# Designing a minibinder against a phage tail protein

The target is a phage tail protein from Pseudomonadota.

Target sequence: MTRYHNIDLLLDNGFKQFKNTTVFSSGHVSLISPSVAKNNTGSYWFDVRKVNLNRLGEAPFILVRIVPDLFIFEPLASIDTLLAEEYMDNRPHSGDVWGIKMELDLVSMQAIVFNVKASNYELKLNIQSLVDIQAKLVTLG

Starting binder sequence: GIEDMTRDELFAFLARLAEENDDDAYDDLADRYTDLVENAGPEELPAIQREFARDLAELVAERAAQ

Structure prediction before any mutation:
């Protein structure tokens, strides 16, 4: 287990966690930072929970720590096409979510990102390093 | 106690904790064990349920210490 925990990264850079959620803020900046899991086929995935969208300020970000050293960091608006209401899943115990999968291309340093309910709508997002993210968080925090 | 709950009772208790505390860890635990249960054969379910109860008790204890 690496010593770099995603919550600690954000707290060390001046962000505060809203209760025990994946919502974080520093001043006027807010972001969600969902937990990432790896499925049986080796793809990475995370959920965006609808209740957490209501906890964000204006123009929030999403920070996804895919593995200890590789991240996606974008304005949340960059993935709006994946968060359409028709792509929302209602899970019996955790409520309304969007399930997002990622396939990594480490040659181009891009992630192919898509909603499990709309696999014909793929996004290519840049994979960023820990050094890149630390620099960005210092600026925003 | 939590160790004596049925699977349905564990999920119901988790849902209440998640709602009452605005705590994604409870929702993450529910999603993890929903996936494990859905992919389990019948012989695996008793062990999965014991692990679920243990993990839930540990999370509850951790939150109480905060």
């Amino acid at each position: 287990m690496t010593r770099y925990h995603n919550i600690d990264l954000l707290l060390d850079n001046g962000f505060k966690q809203f209760k025990n959620t994946t919502v974080f803020s520093s001043g006027h900046v807010s972001l969600i930072s969902p937990s990432v899991a790896k499925n049986n086929t080796g793809s990475y995935w995370f959920d965006v929970r609808k209740v957490n969208l209501n906890r964000l300020g204006e123009a929030p970000f999403i920070l996804v720590r895919i593995v200890p050293d590789l991240f996606i960091f974008e304005p949340l608006a960059s993935i709006d096409t994946l968060l359409a209401e028709e792509y929302m899943d209602n899970r019996p115990h955790s409520g309304d979510v969007w399930g997002i999968k990622m396939e990594l291309d480490l040659v181009s340093m891009q992630a192919i990102v898509f909603n499990v309910k709309a696999s014909n709508y793929e996004l290519k997002l840049n994979i960023q390093s820990l050094v890149d993210i630390q620099a960005k968080l210092v600026t925003l925090g | 106690g939590i160790e004596d709950m049925t699977r349905d009772e564990l999920f119901a208790f988790l849902a209440r904790l998640a709602e009452e505390n605005d705590d994604d860890a409870y929702d993450d635990l529910a999603d993890r064990y929903t996936d494990l249960v859905e992919n389990a054969g019948p012989e695996e379910l008793p062990a999965i349920q014991r692990e679920f109860a243990r993990d839930l008790a540990e999370l509850v204890a951790e939150r109480a210490a905060q």

All structures and binding outcomes described here are predicted by computation, and none has been measured.

## Helix 2 and the loop leading into it

Q: In round 1, what does A25D/D27F/R32H, all in the binder's helix 2, do to the starting design?

A: The variant ranks better and becomes the reference, the design that later substitutions build on and are compared with. The starting binder cannot be placed reliably on the target, but this one can. Its D25 hydrogen-bonds to target S35, F27 rests against target R49, H93 and S94, and H32 lies against target M1. An aromatic ring plausibly suits the flat faces of arginine and histidine, though the three substitutions share the credit.

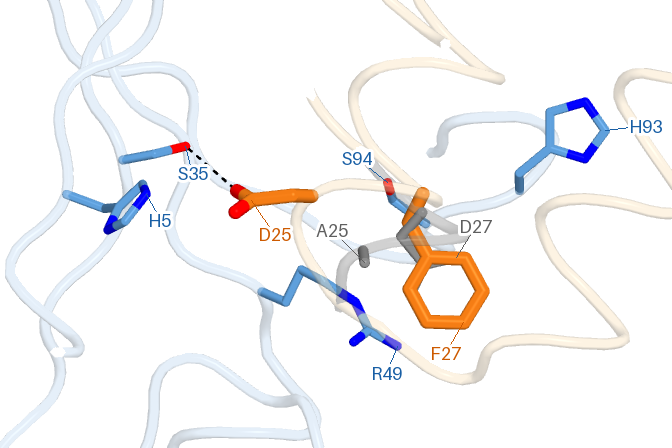
D27F and A25D near target S35, R49, H93 and S94, with old side chains in gray, new ones in orange and target residues in blue. In every panel, a dashed line is a polar contact in that particular model; the description keeps to bonds found in a majority of the models.

Q: Round 2 pairs a loop and a helix 2 substitution. How does D23L/D31T fare?

A: It ranks far worse, with no dependable binding pose. In the reference, D23 sits against target N20, while D31 contacts target R91 and H93 and hydrogen-bonds to target S94 and the backbone of H93 and S94. Threonine is uncharged and reaches less far, so it probably cannot reproduce that network. The leucine may also contribute.

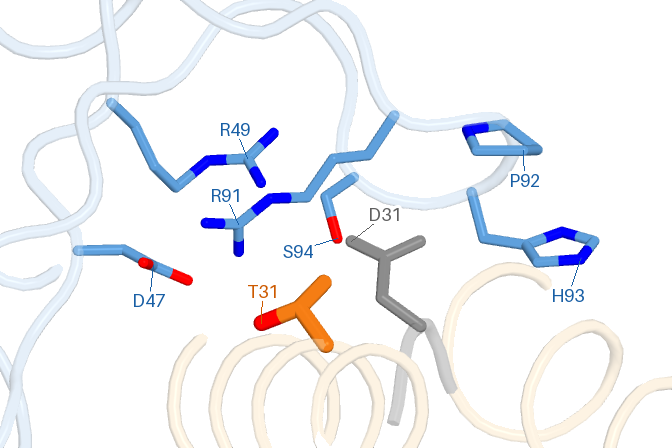
D31T beside target R91, P92, H93 and S94.

Q: What about D23Y/D55L, in the loop and helix 3, in round 3?

A: The pair is predicted to be strongly deleterious, and the binder's placement becomes uncertain. Binder D55 lies against target M1 and hydrogen-bonds to its backbone, a bond that a leucine side chain cannot make. Tyrosine may also fit poorly where D23 meets target N20.

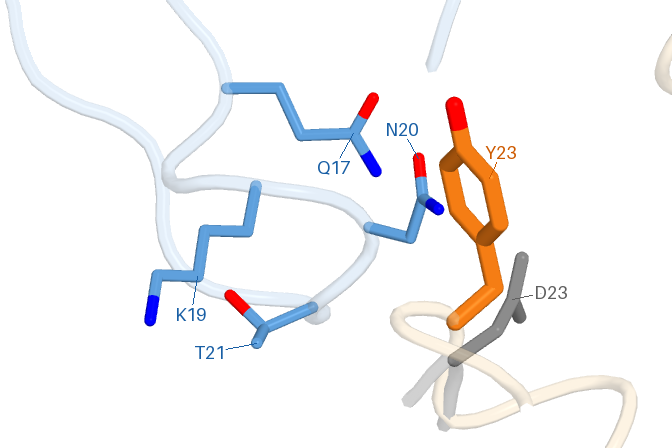
D23Y, overlaid on the reference pose, near target K19, N20 and T21.

Q: Round 4 alters the loop and the last residue. Does D22R/D23E/Q66R help?

A: No, it underperforms badly in silico and gives no trustworthy pose. In the reference, D22 only grazes target K19 and N20, and Q66 grazes target H5, I7 and D8. An arginine near target K19 could be repelled, and the longer E23 could disturb the contact with target N20.

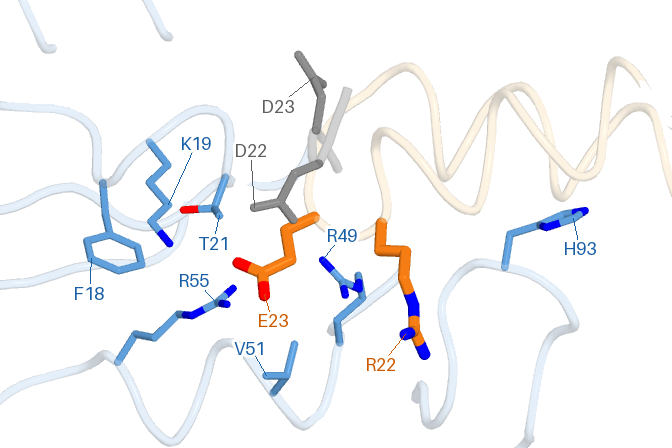
D23E and D22R, overlaid on the reference pose, near target K19, R49 and R55.

Q: How does D22I/D28P, in the loop and helix 2, rank in round 5?

A: Far worse, and its binding geometry is unresolved. Binder D28 forms a salt bridge with target R3, although it also sits near the negative target D47. Proline removes that charge and lacks the backbone hydrogen that a helix needs, so it may distort helix 2. Isoleucine meanwhile takes away an acid near target K19.

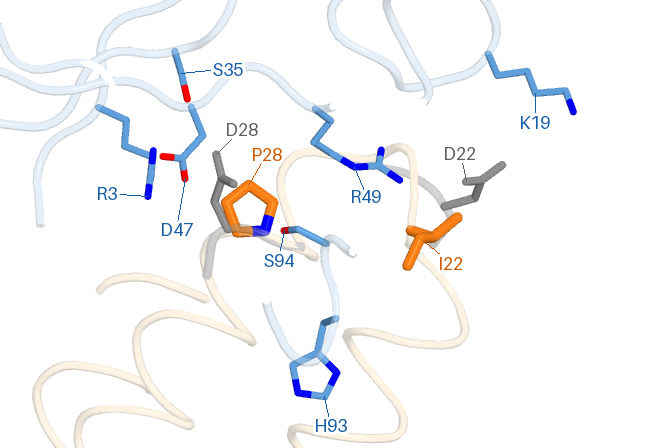
D28P and D22I, overlaid on the reference pose, with target R3, K19, D47 and R49.

Q: What follows from L14H/H32I, in helices 1 and 2, in round 6?

A: The ranking drops steeply, and no reliable complex emerges. Binder L14 only brushes target H93, so a polar histidine there may do its harm within the binder's own fold. Alternatively, branched isoleucine may be a poor replacement for H32 against target M1.

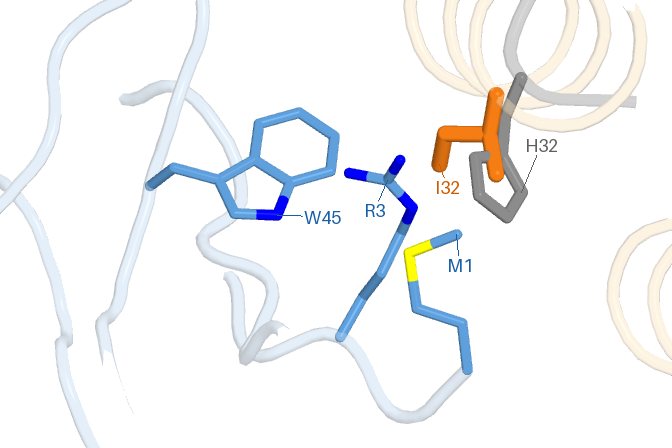
H32I, overlaid on the reference pose, near target M1, R3 and W45.

Q: Round 7 tries D24E/R63L, in helices 2 and 3. What is the effect?

A: It is predicted to be highly deleterious, with no settled pose, so the round 1 design remains the reference. Binder R63 merely skims target I7, but D24 is closely engaged. It lies against target T21 and T22, hydrogen-bonds to target T22 and N52, pairs backbones with target N20 and forms a salt bridge with target R49. Glutamate keeps the charge, but its extra carbon probably pushes the carboxylate out of position.

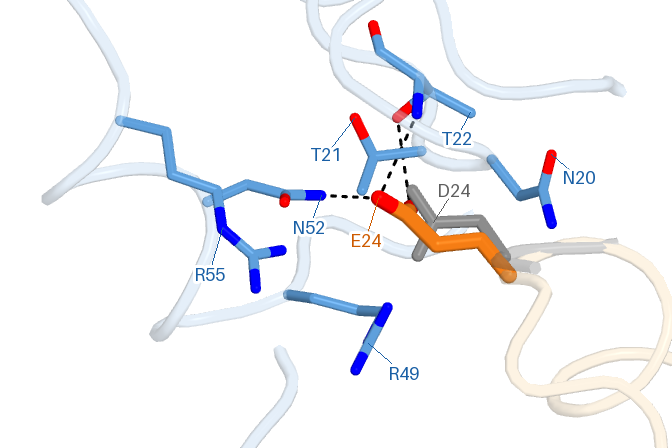
D24E among target N20, T21, T22, R49 and N52.

## The flanking helices and the loop

Q: In round 8, how does L14V/A61E, in helices 1 and 3, compare?

A: It outperforms the reference in silico by a wide margin, and both substitutions are carried forward. Neither new residue makes a lasting target contact. The light touch of L14 on target H93 disappears, as does the contact of binder A18 with that histidine. Elsewhere, binder N21 gains packing and a backbone hydrogen bond with target N20, and binder D22 settles against target K19. The smaller valine may let the loop seat better, but contacts at the substituted sites do not explain the gain.

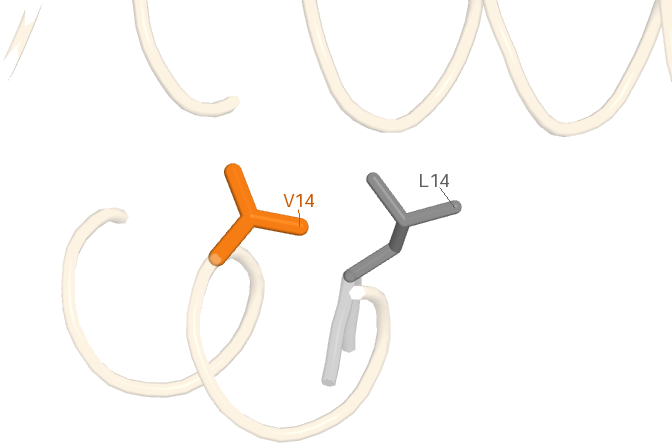
L14V, with no target residue close enough to be drawn.

Q: What does D22N/L29P, in the loop and helix 2, do in round 9?

A: This variant ranks far worse and cannot be positioned with confidence. In the reference, D22 now forms salt bridges with target K19, R49 and R55, which neutral asparagine cannot do. Binder L29 hardly meets target M1, but a proline there could bend helix 2. Either change might account for the loss.

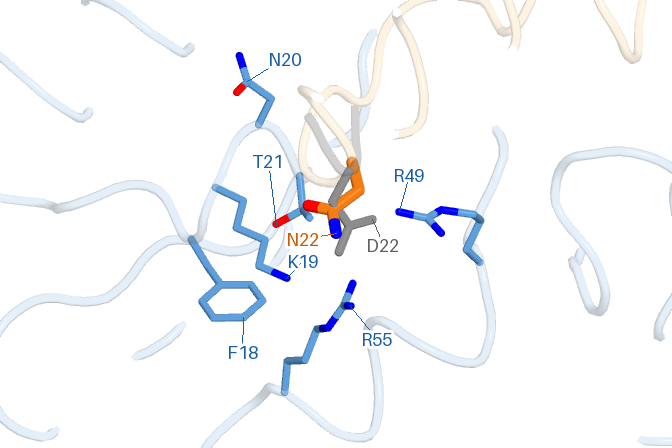
D22N, overlaid on the reference pose, near target K19, R49 and R55.

Q: Round 10 brings F13Y/D28G, in helices 1 and 2. What happens?

A: The pair is predicted to be beneficial and joins the reference. Binder position 13 has no persistent target contact with either ring. G28 gives up the salt bridge to target R3 and only brushes target S94, but it no longer presses a negative charge against target D47. Binder D23 also gains a hydrogen bond to target N20, and binder D24 gains packing against target R49. Relief of repulsion is a plausible reason, though D28G is not tested alone.

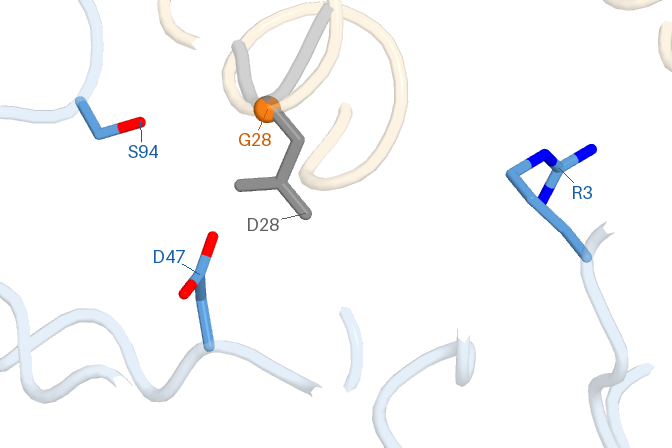
D28G near target R3, D47 and S94.

Q: How does round 11 turn out, with D22E/L29A/L59F across the loop and helices 2 and 3?

A: It underperforms heavily in silico, leaving the pose undetermined. Binder L29 and L59 make only glancing contact with target M1 and R3, respectively. Binder D22 holds its salt bridges while its backbone bonds to that of target T21, and a longer glutamate may be unable to satisfy both. The other substitutions could also upset packing within the binder.

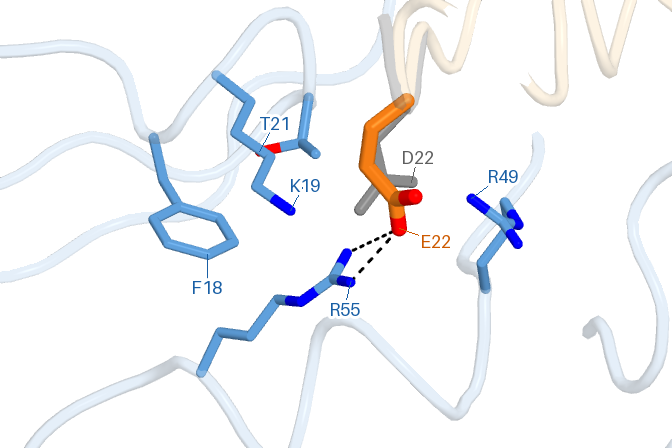
D22E beside target K19, T21, R49 and R55.

Q: What is predicted for F11P/E58A, in helices 1 and 3, in round 12?

A: It ranks worse and is set aside. Binder position 11 loses its faint contact with target H93, and position 58 has no stable contact before or after. Binder A15 now meets target H93 and binder D22 gains a backbone bond to target N20, but N20 loses its packing with binder N21 and its hydrogen bond to binder D23. Proline may be disturbing helix 1 and shifting the loop that follows.

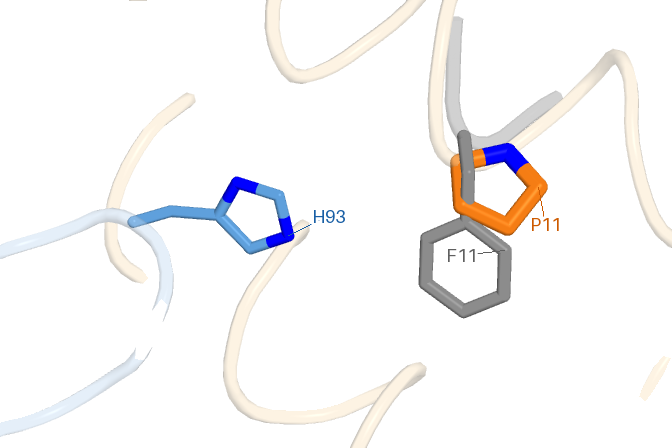
F11P near target H93.

## The N-terminal end of helix 2

Q: Round 13 changes each helix with A15R/D25A/R63G. Where does it rank?

A: Far below the reference. R15 skims target H93 just as alanine does, and G63 removes a positive charge near target R3. A25 still touches R3, but the salt bridge to it and the hydrogen bond to target S35 are gone. Binder D23 picks up a bridge to R3 and binder D24 a hydrogen bond to target T22. However, D24 loses packing on target R49, and target M1 loses its contact with binder H32 and its hydrogen bond to binder D55. Losing the D25 carboxylate is a likely cause.

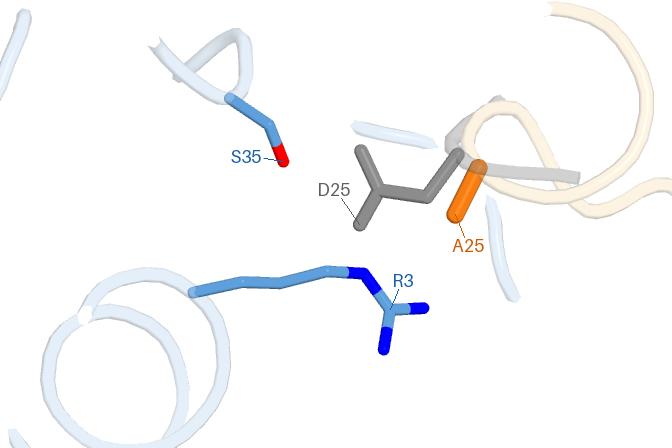
D25A beside target R3 and S35.

Q: In round 14, what comes of D22F/D24S/F27W, in the loop and helix 2?

A: The combination is predicted to be severely deleterious, with no credible pose. It removes both acids facing the positive patch of target K19, R49 and R55, which may be enough to explain the result. Whether tryptophan alone could replace F27 against target R49, H93 and S94 remains open.

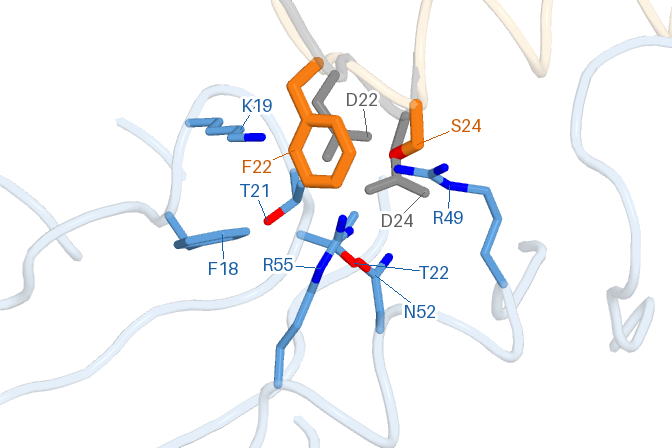
D22F and D24S, overlaid on the reference pose, with target K19, T22, R49, N52 and R55.

Q: And D24N/F27I, both in helix 2, in round 15?

A: This pair ranks far worse. N24 stays against target T21 and T22 and still hydrogen-bonds to target N52, but the salt bridge with target R49 becomes a hydrogen bond. It also loses the bond to the T22 backbone while gaining one to the backbone of target N20. I27 keeps target H93 and S94 but misses R49, and binder D22 loses its bridge to target K19. Both substitutions alter contacts with R49, suggesting that this arginine favors a full negative charge and a broad ring beside it.

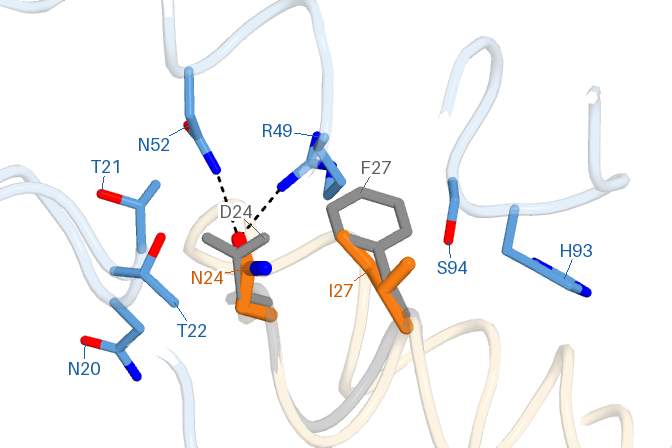
D24N and F27I among target T22, R49, N52, H93 and S94.

Q: Round 16 tests D25N/R63S, in helices 2 and 3. How does it do?

A: It greatly underperforms the reference in silico. N25 keeps the hydrogen bond to target S35 but loses the salt bridge to target R3, while S63 removes a like charge near R3. Target N20 also loses packing with binder N21 and a hydrogen bond to binder D23, and binder D24 loses packing against target R49. Together with round 13, this points to the charge of D25, although both rounds also replace R63.

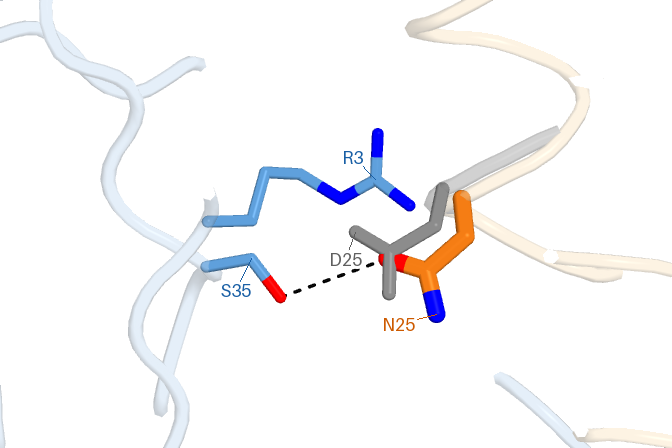
D25N beside target R3 and S35.

## The whole interface

The best design is the round 10 reference, carrying F13Y/L14V/A25D/D27F/D28G/R32H/A61E. It ranks far better than the start, and its interface is predicted with confidence.

Final binder sequence: GIEDMTRDELFAYVARLAEENDDDDYFGLADHYTDLVENAGPEELPAIQREFARDLAELVEERAAQ

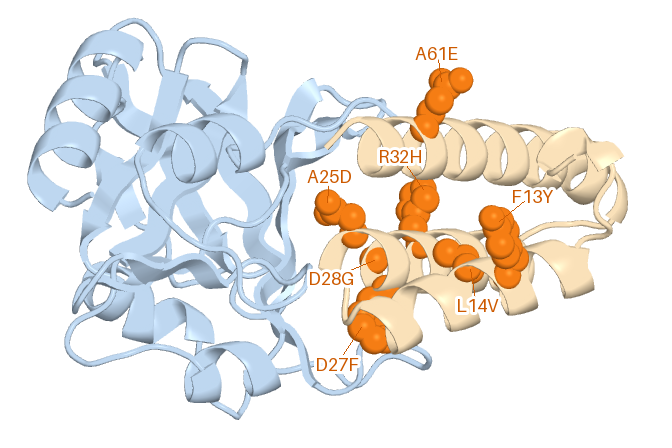
The final complex, with the target in pale blue, the binder in pale orange and side chains that differ from the start as orange spheres.

The predictions favor a binder that offers this target short, well-placed acids. Binder D22 faces target K19, R49 and R55, D23 bonds to target N20, D24 joins target T22, R49 and N52, and D25 engages target R3 and S35. Around target H93 and S94, the favored design places an aromatic F27, a small A30 and a hydrogen-bonding D31. At the target's N-terminus, binder H32 and D55 meet M1, while binder E62 reaches R3 and H5.

The predictions also favor valine at binder position 14 together with glutamate at 61, and tyrosine at 13 together with glycine at 28, which leaves no acid at that position beside target D47. They argue against lengthening or neutralizing binder D22 and D24, removing the charge of D25, replacing D23, D31 or D55, and putting proline in the helices. Since every round combines substitutions, each of these single-position preferences is an inference.